Client: The target is UPF0122 protein GX498_09090 from Eubacteriales. Its largely helical site mixes aromatic and aliphatic side chains with charges of both signs. How does a nanobody cover the greasy parts without burying a charge that has no partner?

The target sequence is: MIEDVVKKTLLFDFYGQLLTDKQRNIVEMYYGHDLSLSEISEQIGISRQGVYDTLKRAEATLEEYEDRLKLVDRFLQQKKILSDITSMLDEIINEGYDDIEDIKNRLKKIKIFIEKLD

The starting nanobody is: QVQLVESGGGMVQPGGSLRLSCAASGFDDPLETLHWVRRAPGKGPEWVSTIKTTTDKQSYADSVEGRFTISRDNAKNTLYLQMNSLKPEDTALYYCAKMRRKRKIPFAGYWGQGTQVTVSS

Here is the predicted structure of the unmutated complex.
Amino acid sequence: MIEDVVKKTLLFDFYGQLLTDKQRNIVEMYYGHDLSLSEISEQIGISRQGVYDTLKRAEATLEEYEDRLKLVDRFLQQKKILSDITSMLDEIINEGYDDIEDIKNRLKKIKIFIEKLD
Amino acid sequence: QVQLVESGGGMVQPGGSLRLSCAASGFDDPLETLHWVRRAPGKGPEWVSTIKTTTDKQSYADSVEGRFTISRDNAKNTLYLQMNSLKPEDTALYYCAKMRRKRKIPFAGYWGQGTQVTVSS
């Protein structure tokens, strides 16, 4: 599932340094390098089941960290606010306005969005 | 090489004070958010405080507000946590964390190894 893989990768991006060396290595091989469980098993010399168990414990740990810390959620909210600001600026730049008061009102709205940024 | 190193932990009596430091090196992105996070024995991580590097805007968990102060020294690339009126429930391993505004491989979030704070009589 594409969205699930993207979320797992983002959790690893934010919290991966908090994992054990073994967990981090396995998660990186699986999600970062697209290795199969069998390929990882061969490379690090443990059973395929051991790789799977380590991967699932690592994923659960990453999810617990996000449940408690919400740092990924905070990042995604800021990314959305920036995207909204960019869109409002593009509308002002690409649409020719003769009415200065309308432009001022749109800029005031952008200022409010900027204040929502961390 | 990006690195965060915490220091300043130790043992202190209830009501005492400690100042934690986090030395940051190898970072090249000026638009970052810095955090203190703690992990008490047998518990999951708990967010403590955040400072935004561009505005120095500060925020705190309810459990520490009024007692802890986050700050930074831009010239030294150092993050601080001044902890006053310490309580036994503040006992934890304290981590600093640095989150980049733009995602970069291998990591967007960077963490130190932590410094231990123990509050007991």

Consultant: We can judge each design against the baseline, the best one so far. The structures and the direction of every binding change are computed, with no measurement to confirm them. Numbering runs sequentially along each chain and follows no antibody scheme.

Client: What happens with A108→D and G109→D in the binder's CDR3?

Consultant: Predicted binding is weaker, so the start remains the baseline. Both original residues form backbone-to-backbone hydrogen bonds with target D13, and A108 rests against target F14. The variant cannot be placed reliably, but two carboxylates would plausibly be repelled by D13.

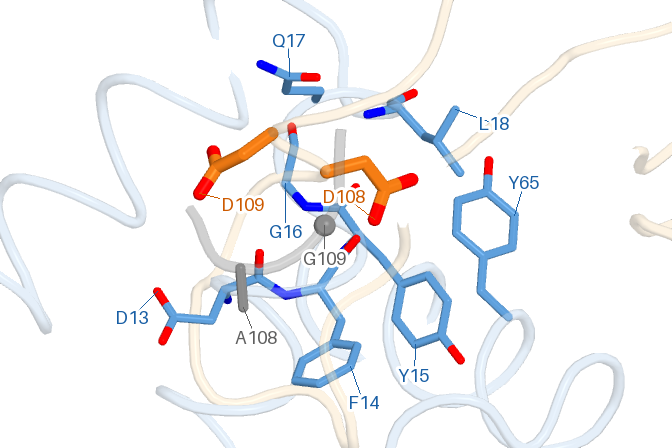
A108→D and G109→D are laid onto the earlier pose near target D13 and F14, with old side chains gray, new ones orange and target residues blue. Dashes in these pictures mark polar contacts in a single prediction; a bond that most other predictions lack is treated as absent in the text.

Client: And R101→F with G109→A, in the same loop?

Consultant: Predicted affinity rises, and this becomes the baseline. R101 only grazes target F75 and L82, whereas F101 lies against target Q78, K79 and L82. A109 keeps the bond to target D13 and adds contact with F14, while binder M99 gains target R74 and F75. Both replacements add nonpolar contact, so either could be responsible.

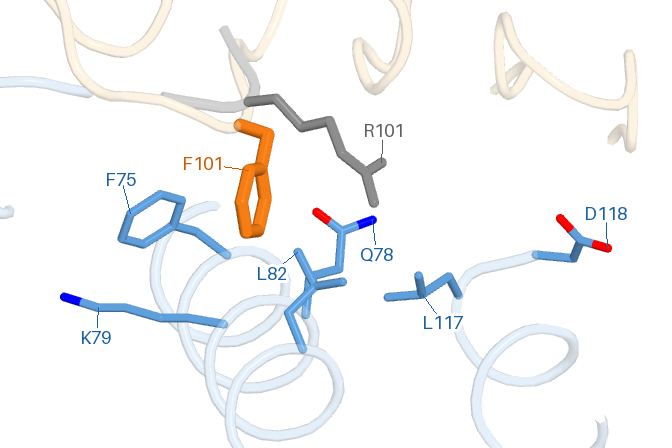
R101→F is shown beside target F75, Q78, K79 and L82.

Client: What about D28→T in CDR1, with K102→P, F107→G and A108→G in CDR3?

Consultant: The design is predicted to bind more tightly, and all four carry forward. Unlike the lysine, P102 settles against target F75, Q78 and L82, although binder F101 loses the latter two. The glycines give up packing around target D13 and a backbone bond to it, and position 28 stays uninvolved. The loop may fit differently, but these mixed changes do not clearly explain the gain.

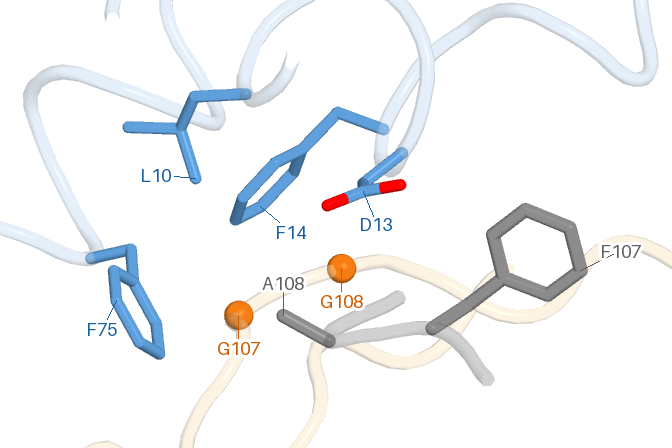
F107→G and A108→G appear near target D13, F14 and F75, with the old binder laid onto the new pose.

Client: Suppose CDR3 then takes P102→D and R103→L?

Consultant: That is expected to enhance affinity, and both are kept. D102 loses the proline's contacts, but L103 presses on target L82, which the arginine only brushes. Binder F101 also gains target F75 and recovers L82. Better hydrophobic coverage of this helix may outweigh the loss.

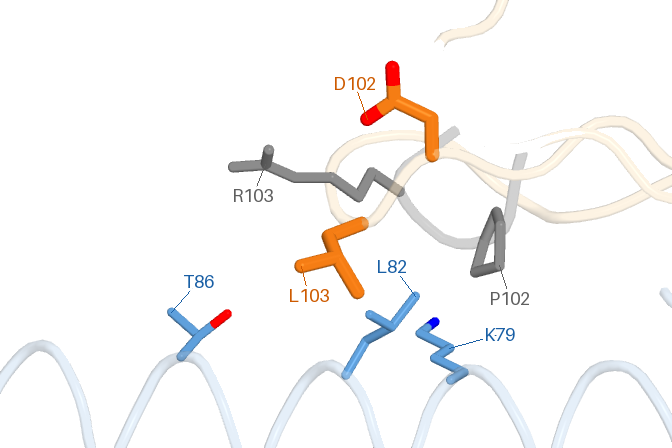
P102→D and R103→L appear near target K79 and L82, with the old binder laid onto the new pose.

Client: How do K52→R and T55→S in CDR2 fare with F101→T and Y110→N in CDR3?

Consultant: Predicted binding is about the same, so the baseline stands. R52 and S55 both hydrogen-bond to target D118, while the small T101 loses the ring's packing along the helix. Position 110 skims target Q17 either way. Gains in one loop may offset losses in the other.

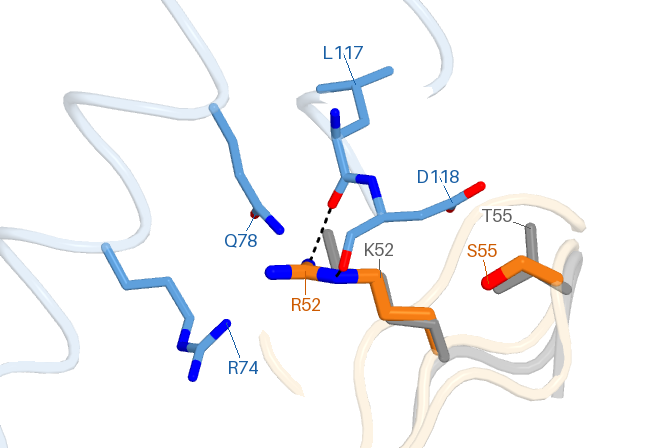
K52→R and T55→S are shown with target R74, L117 and D118.

Client: What of T33→S in CDR1, plus L103→V, G107→S and Y110→D?

Consultant: There is little change in predicted affinity, and none is kept. The shorter V103 hardly reaches target L82, and S33 loses faint contacts with target R74 and Q78. S107 gains packing against target F75, perhaps in compensation, while D110 stays peripheral.

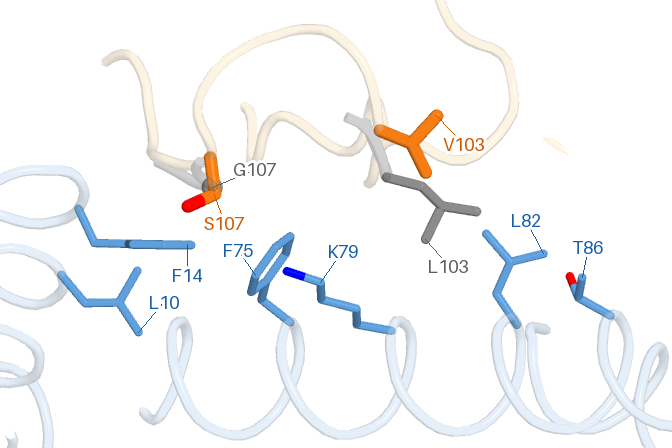
G107→S and L103→V are shown with target F75 and L82.

Client: And L31→F with T33→Q, both in CDR1?

Consultant: Modelled binding holds level, leaving the baseline in place. Where the leucine has no lasting contact, F31 meets target L82 and L117. Its backbone and Q33 both hydrogen-bond to target Q78. These additions bring no evident benefit, possibly because polar groups must give up bonds to water to form them.

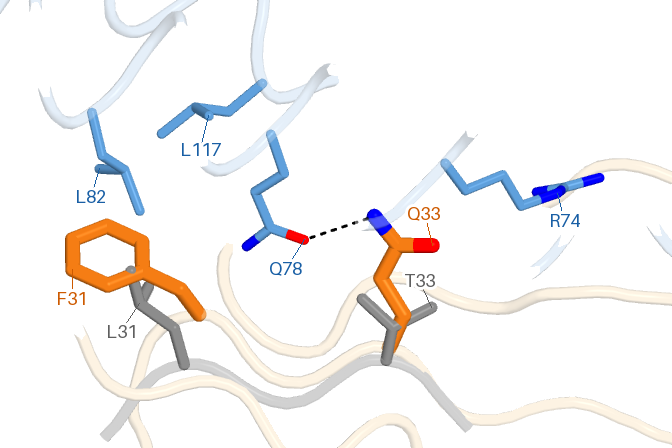
L31→F and T33→Q appear beside target Q78, L82 and L117.

Client: What does D56→G in CDR2 do alongside R100→P in CDR3?

Consultant: Predicted affinity is essentially unchanged, so neither carries forward. P100 fits against target F14 and F75, improving on the arginine's glancing contacts, and position 56 stays off the interface. Binder K52 loses its bond to the target L117 backbone, which may help cancel the gain.

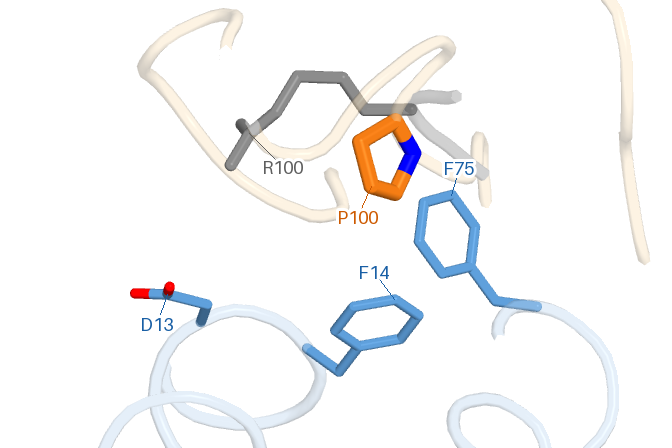
R100→P is shown with target D13, F14 and F75.

Client: How about T55→Y, R100→K, G107→A and G108→R?

Consultant: The set is predicted to impair binding and is dropped. A107 gains packing with target F14 and F75, and R108 with target D13. Y55 merely grazes target I114, and K100 has no stable partner. The contacts do not explain the loss, though replacing both glycines could restrict the loop's shape.

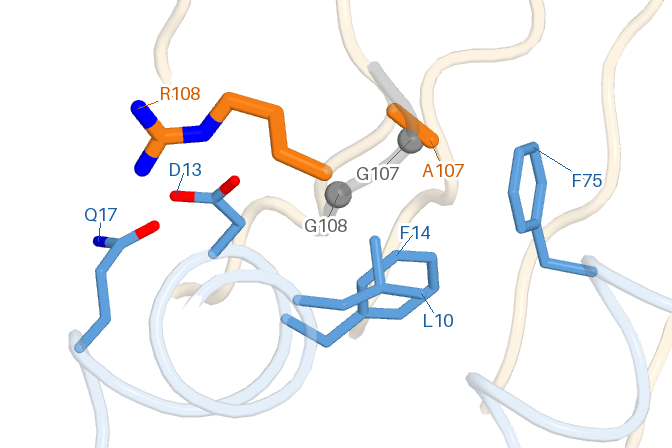
G107→A and G108→R appear near target D13, F14 and F75.

Client: And T50→W in CDR2, with F101→Q, G107→D and A109→Y?

Consultant: Predicted affinity falls, so the baseline stays. Q101 loses all the phenylalanine's packing. Y109 keeps the bond to target D13 and reaches target L71, but binder H35 loses L71, suggesting displacement. D107 puts a charge against the ring of target F75, while W50 remains marginal. Several of these could contribute.

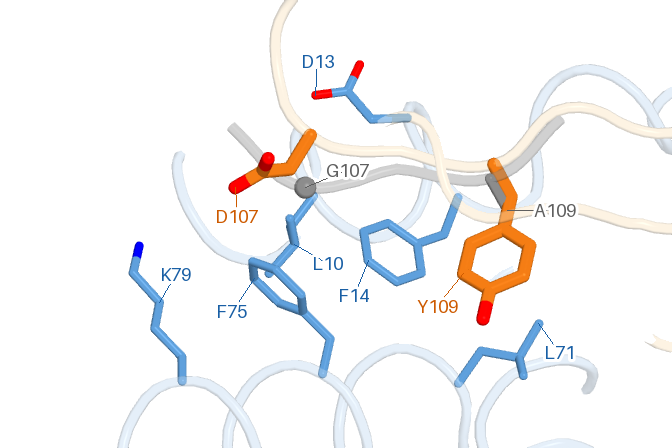
A109→Y and G107→D are shown with target D13, F14, L71 and F75.

Client: What if L31→F and K57→E accompany F101→I and D102→P?

Consultant: This design is predicted to bind more weakly and is set aside. P102 takes over the target patch of F75, Q78, K79 and L82, leaving I101 almost detached. F31 reaches target L117, but binder K52 loses its bond there, and E57 loses a faint contact with target D118. Proline may be an inadequate substitute for the aromatic ring on that patch.

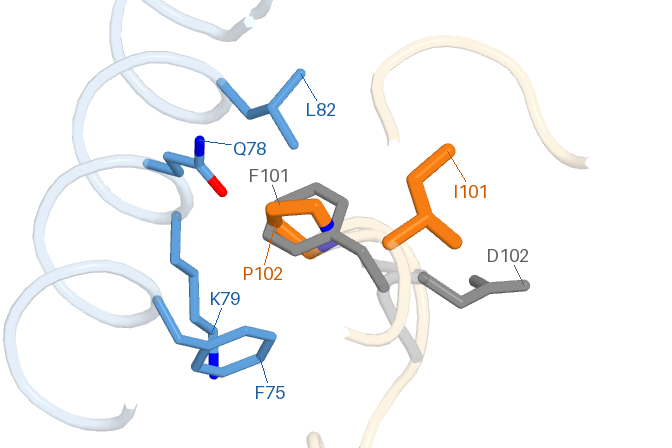
F101→I and D102→P appear beside target F75, Q78, K79 and L82.

Client: What comes of D29→L and L31→G in CDR1?

Consultant: Computed binding is much as before, and the baseline is retained. Neither position holds a contact before or after, which fits the result. Binder K52 again loses its bond to target L117, so that bond seems dispensable.

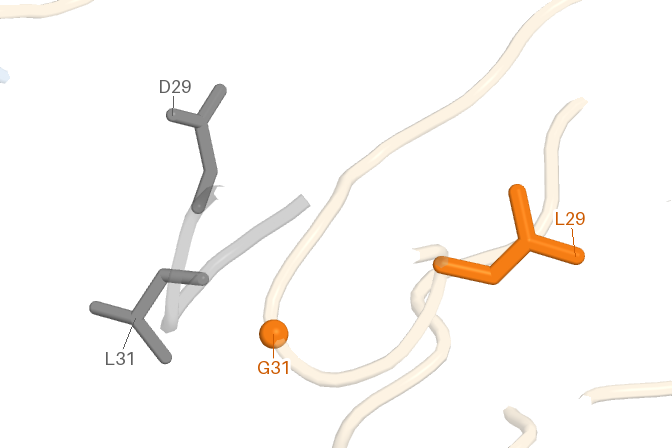
L31→G and D29→L are shown with the old binder laid onto the new pose and no target residue near enough to draw.

Client: And K52→R with F101→Y?

Consultant: The pair is neutral for predicted affinity and is not adopted. R52 lies against target L117 and D118, without the lysine's close approach to positively charged target R74. Y101 keeps target F75 and Q78 and hydrogen-bonds to the latter, but loses K79 and L82. Another aromatic ring appears tolerable in this pairing.

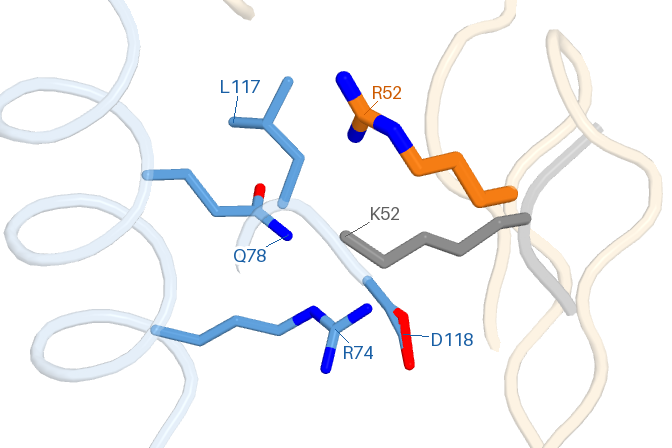
K52→R is shown with target R74, L117 and D118.

Client: What about E32→G in CDR1, T54→R and Q58→T in CDR2, and P106→G in CDR3?

Consultant: Predicted binding is stronger, making this the baseline. T54 has no steady partner, but R54 hydrogen-bonds to the backbones of target I114, L117 and D118. Arginine's long, positive side chain suits the exposed carbonyls at a chain's C-terminal end. Binder K52 also gains a salt bridge to target D118, and binder T33 packs there. The other replacements make little or no contact, so R54 is the likeliest contributor, though it is not isolated.

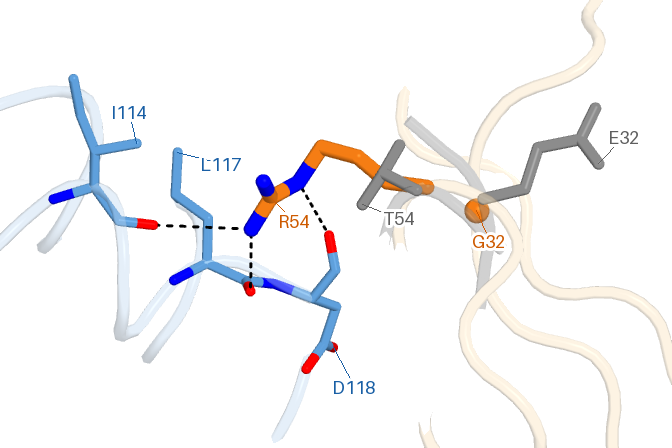
T54→R and E32→G are shown with target I114, L117 and D118.

Client: From there, how do T33→K, K52→N, R54→V and F101→Y fare?

Consultant: They are expected to reduce affinity and are discarded. V54 has no side-chain donors and loses the arginine's whole network. N52 trades the salt bridge with target D118 for a bond to its backbone. K33 supplies a new bridge but sits near the like charge of target R74, and Y101 sheds target K79 and L82. A relocated salt bridge apparently cannot cover these losses.

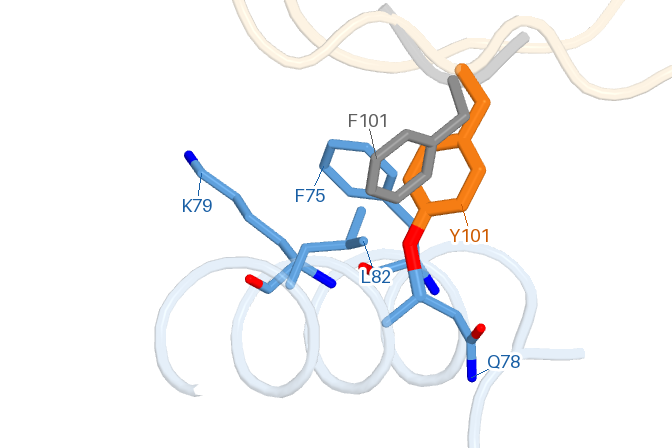
F101→Y appears beside target F75, Q78, K79 and L82.

Client: And T33→L, L103→D, G106→A and G108→R?

Consultant: Predicted affinity falls, and the baseline holds. L33 adds contact with target R74, but D103 loses a light touch on target L82, and A106 and R108 only skim the surface. Binder R54 loses its bonds to target I114 and D118, and binder F101 loses target Q78, so the harm may be indirect.

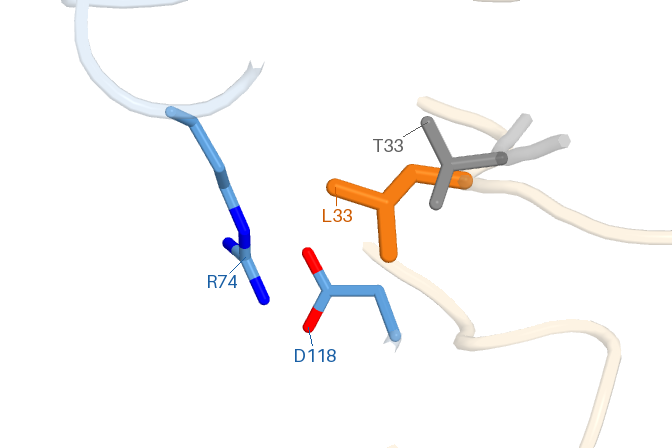
T33→L is shown with target R74 and D118.

Client: What happens with G108→Y and A109→R?

Consultant: Predicted binding is far weaker, and neither is kept. In the baseline, A109 nestles against target F14 while its backbone bonds to target D13. The variant has no dependable pose, so it is only an inference that these large side chains prevent that close approach.

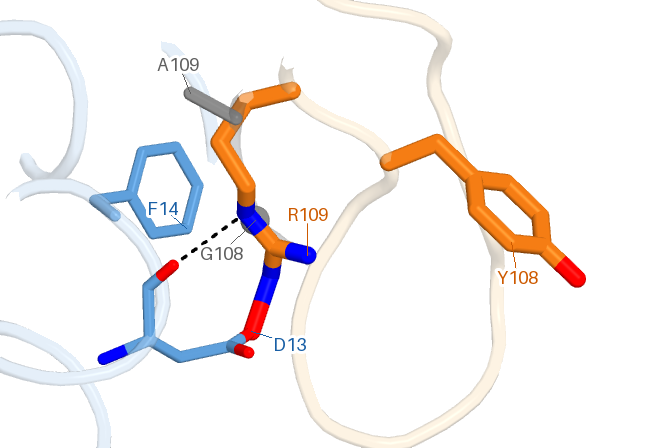
A109→R and G108→Y appear near target D13 and F14.

Client: And G108→L with A109→L?

Consultant: This is expected to reduce affinity sharply, so the baseline stays. L109 touches target F14 and L71 but loses the backbone bond to D13, while L108 scarcely meets F14. Binder R54 also loses its bond to target D118. Since leucine is uncharged, bulk looks like a problem in its own right.

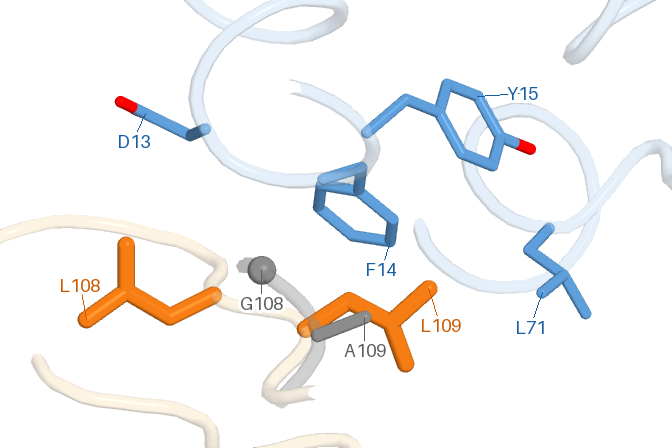
A109→L and G108→L are shown with target D13, F14 and L71.

Client: How about R54→E, F101→N, G107→W and Y110→N?

Consultant: The combination is predicted to impair binding and is not retained. E54 cannot donate the arginine's hydrogen bonds and is probably repelled by target D118, which also loses its salt bridge to binder K52. N101 loses hold of the helix. W107 gains packing against target F75, apparently too little to compensate, and N110 remains marginal.

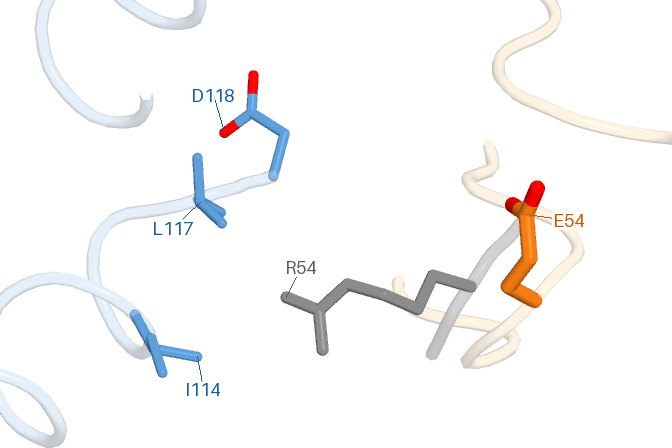
R54→E is shown with target I114, L117 and D118.

Client: Which design is best overall?

Consultant: The baseline established by E32→G, T54→R, Q58→T and P106→G. It also carries T28, F101, D102, L103, G107, G108 and A109 from earlier designs. Its predicted binding is far stronger than the start's, and its interface is modelled with confidence.

Its sequence is: QVQLVESGGGMVQPGGSLRLSCAASGFTDPLGTLHWVRRAPGKGPEWVSTIKTRTDKTSYADSVEGRFTISRDNAKNTLYLQMNSLKPEDTALYYCAKMRFDLKIGGGAYWGQGTQVTVSS

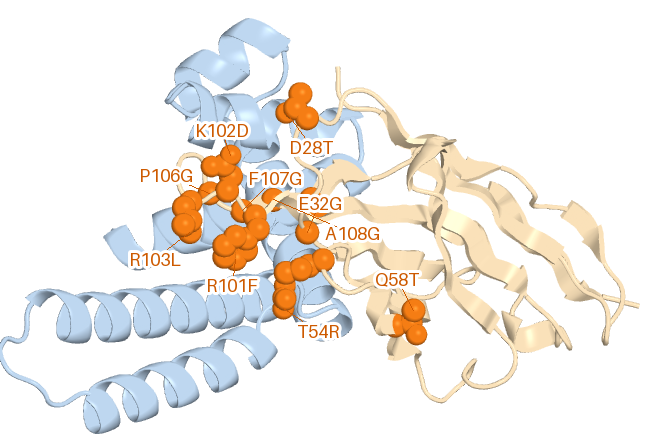
The whole final complex is shown with the target pale blue, the binder pale orange and side chains that differ from the start as orange spheres.

Client: So what does this target want from a binder?

Consultant: The predictions favor a broad hydrophobic contact secured by hydrogen bonds. Binder H35, V37, P45, Y95, M99 and W111 cover the surface around target F14, Y15, L18, Y65, L69 and L71. Binder W111 also hydrogen-bonds to target F14 and Q17, and binder R39 to target Y65. None of these binder positions is varied, so their importance rests on contacts alone.

In CDR3, the predictions favor phenylalanine at 101 against target F75, Q78, K79 and L82. They also favor small residues at 108 and 109, with glycine and alanine letting the backbone reach target D13. In CDR2, they favor positive donors facing the target's C-terminal end: arginine at 54 for its backbone and lysine at 52 for D118.

They disfavor paired acidic or bulky residues at 108 and 109, and designs that give up R54. Nonaromatic residues at 101 lose packing and usually accompany weaker predicted binding, although the threonine design holds level. Because the replacements come in groups, each of these preferences is an inference, and added contacts alone do not guarantee higher predicted affinity.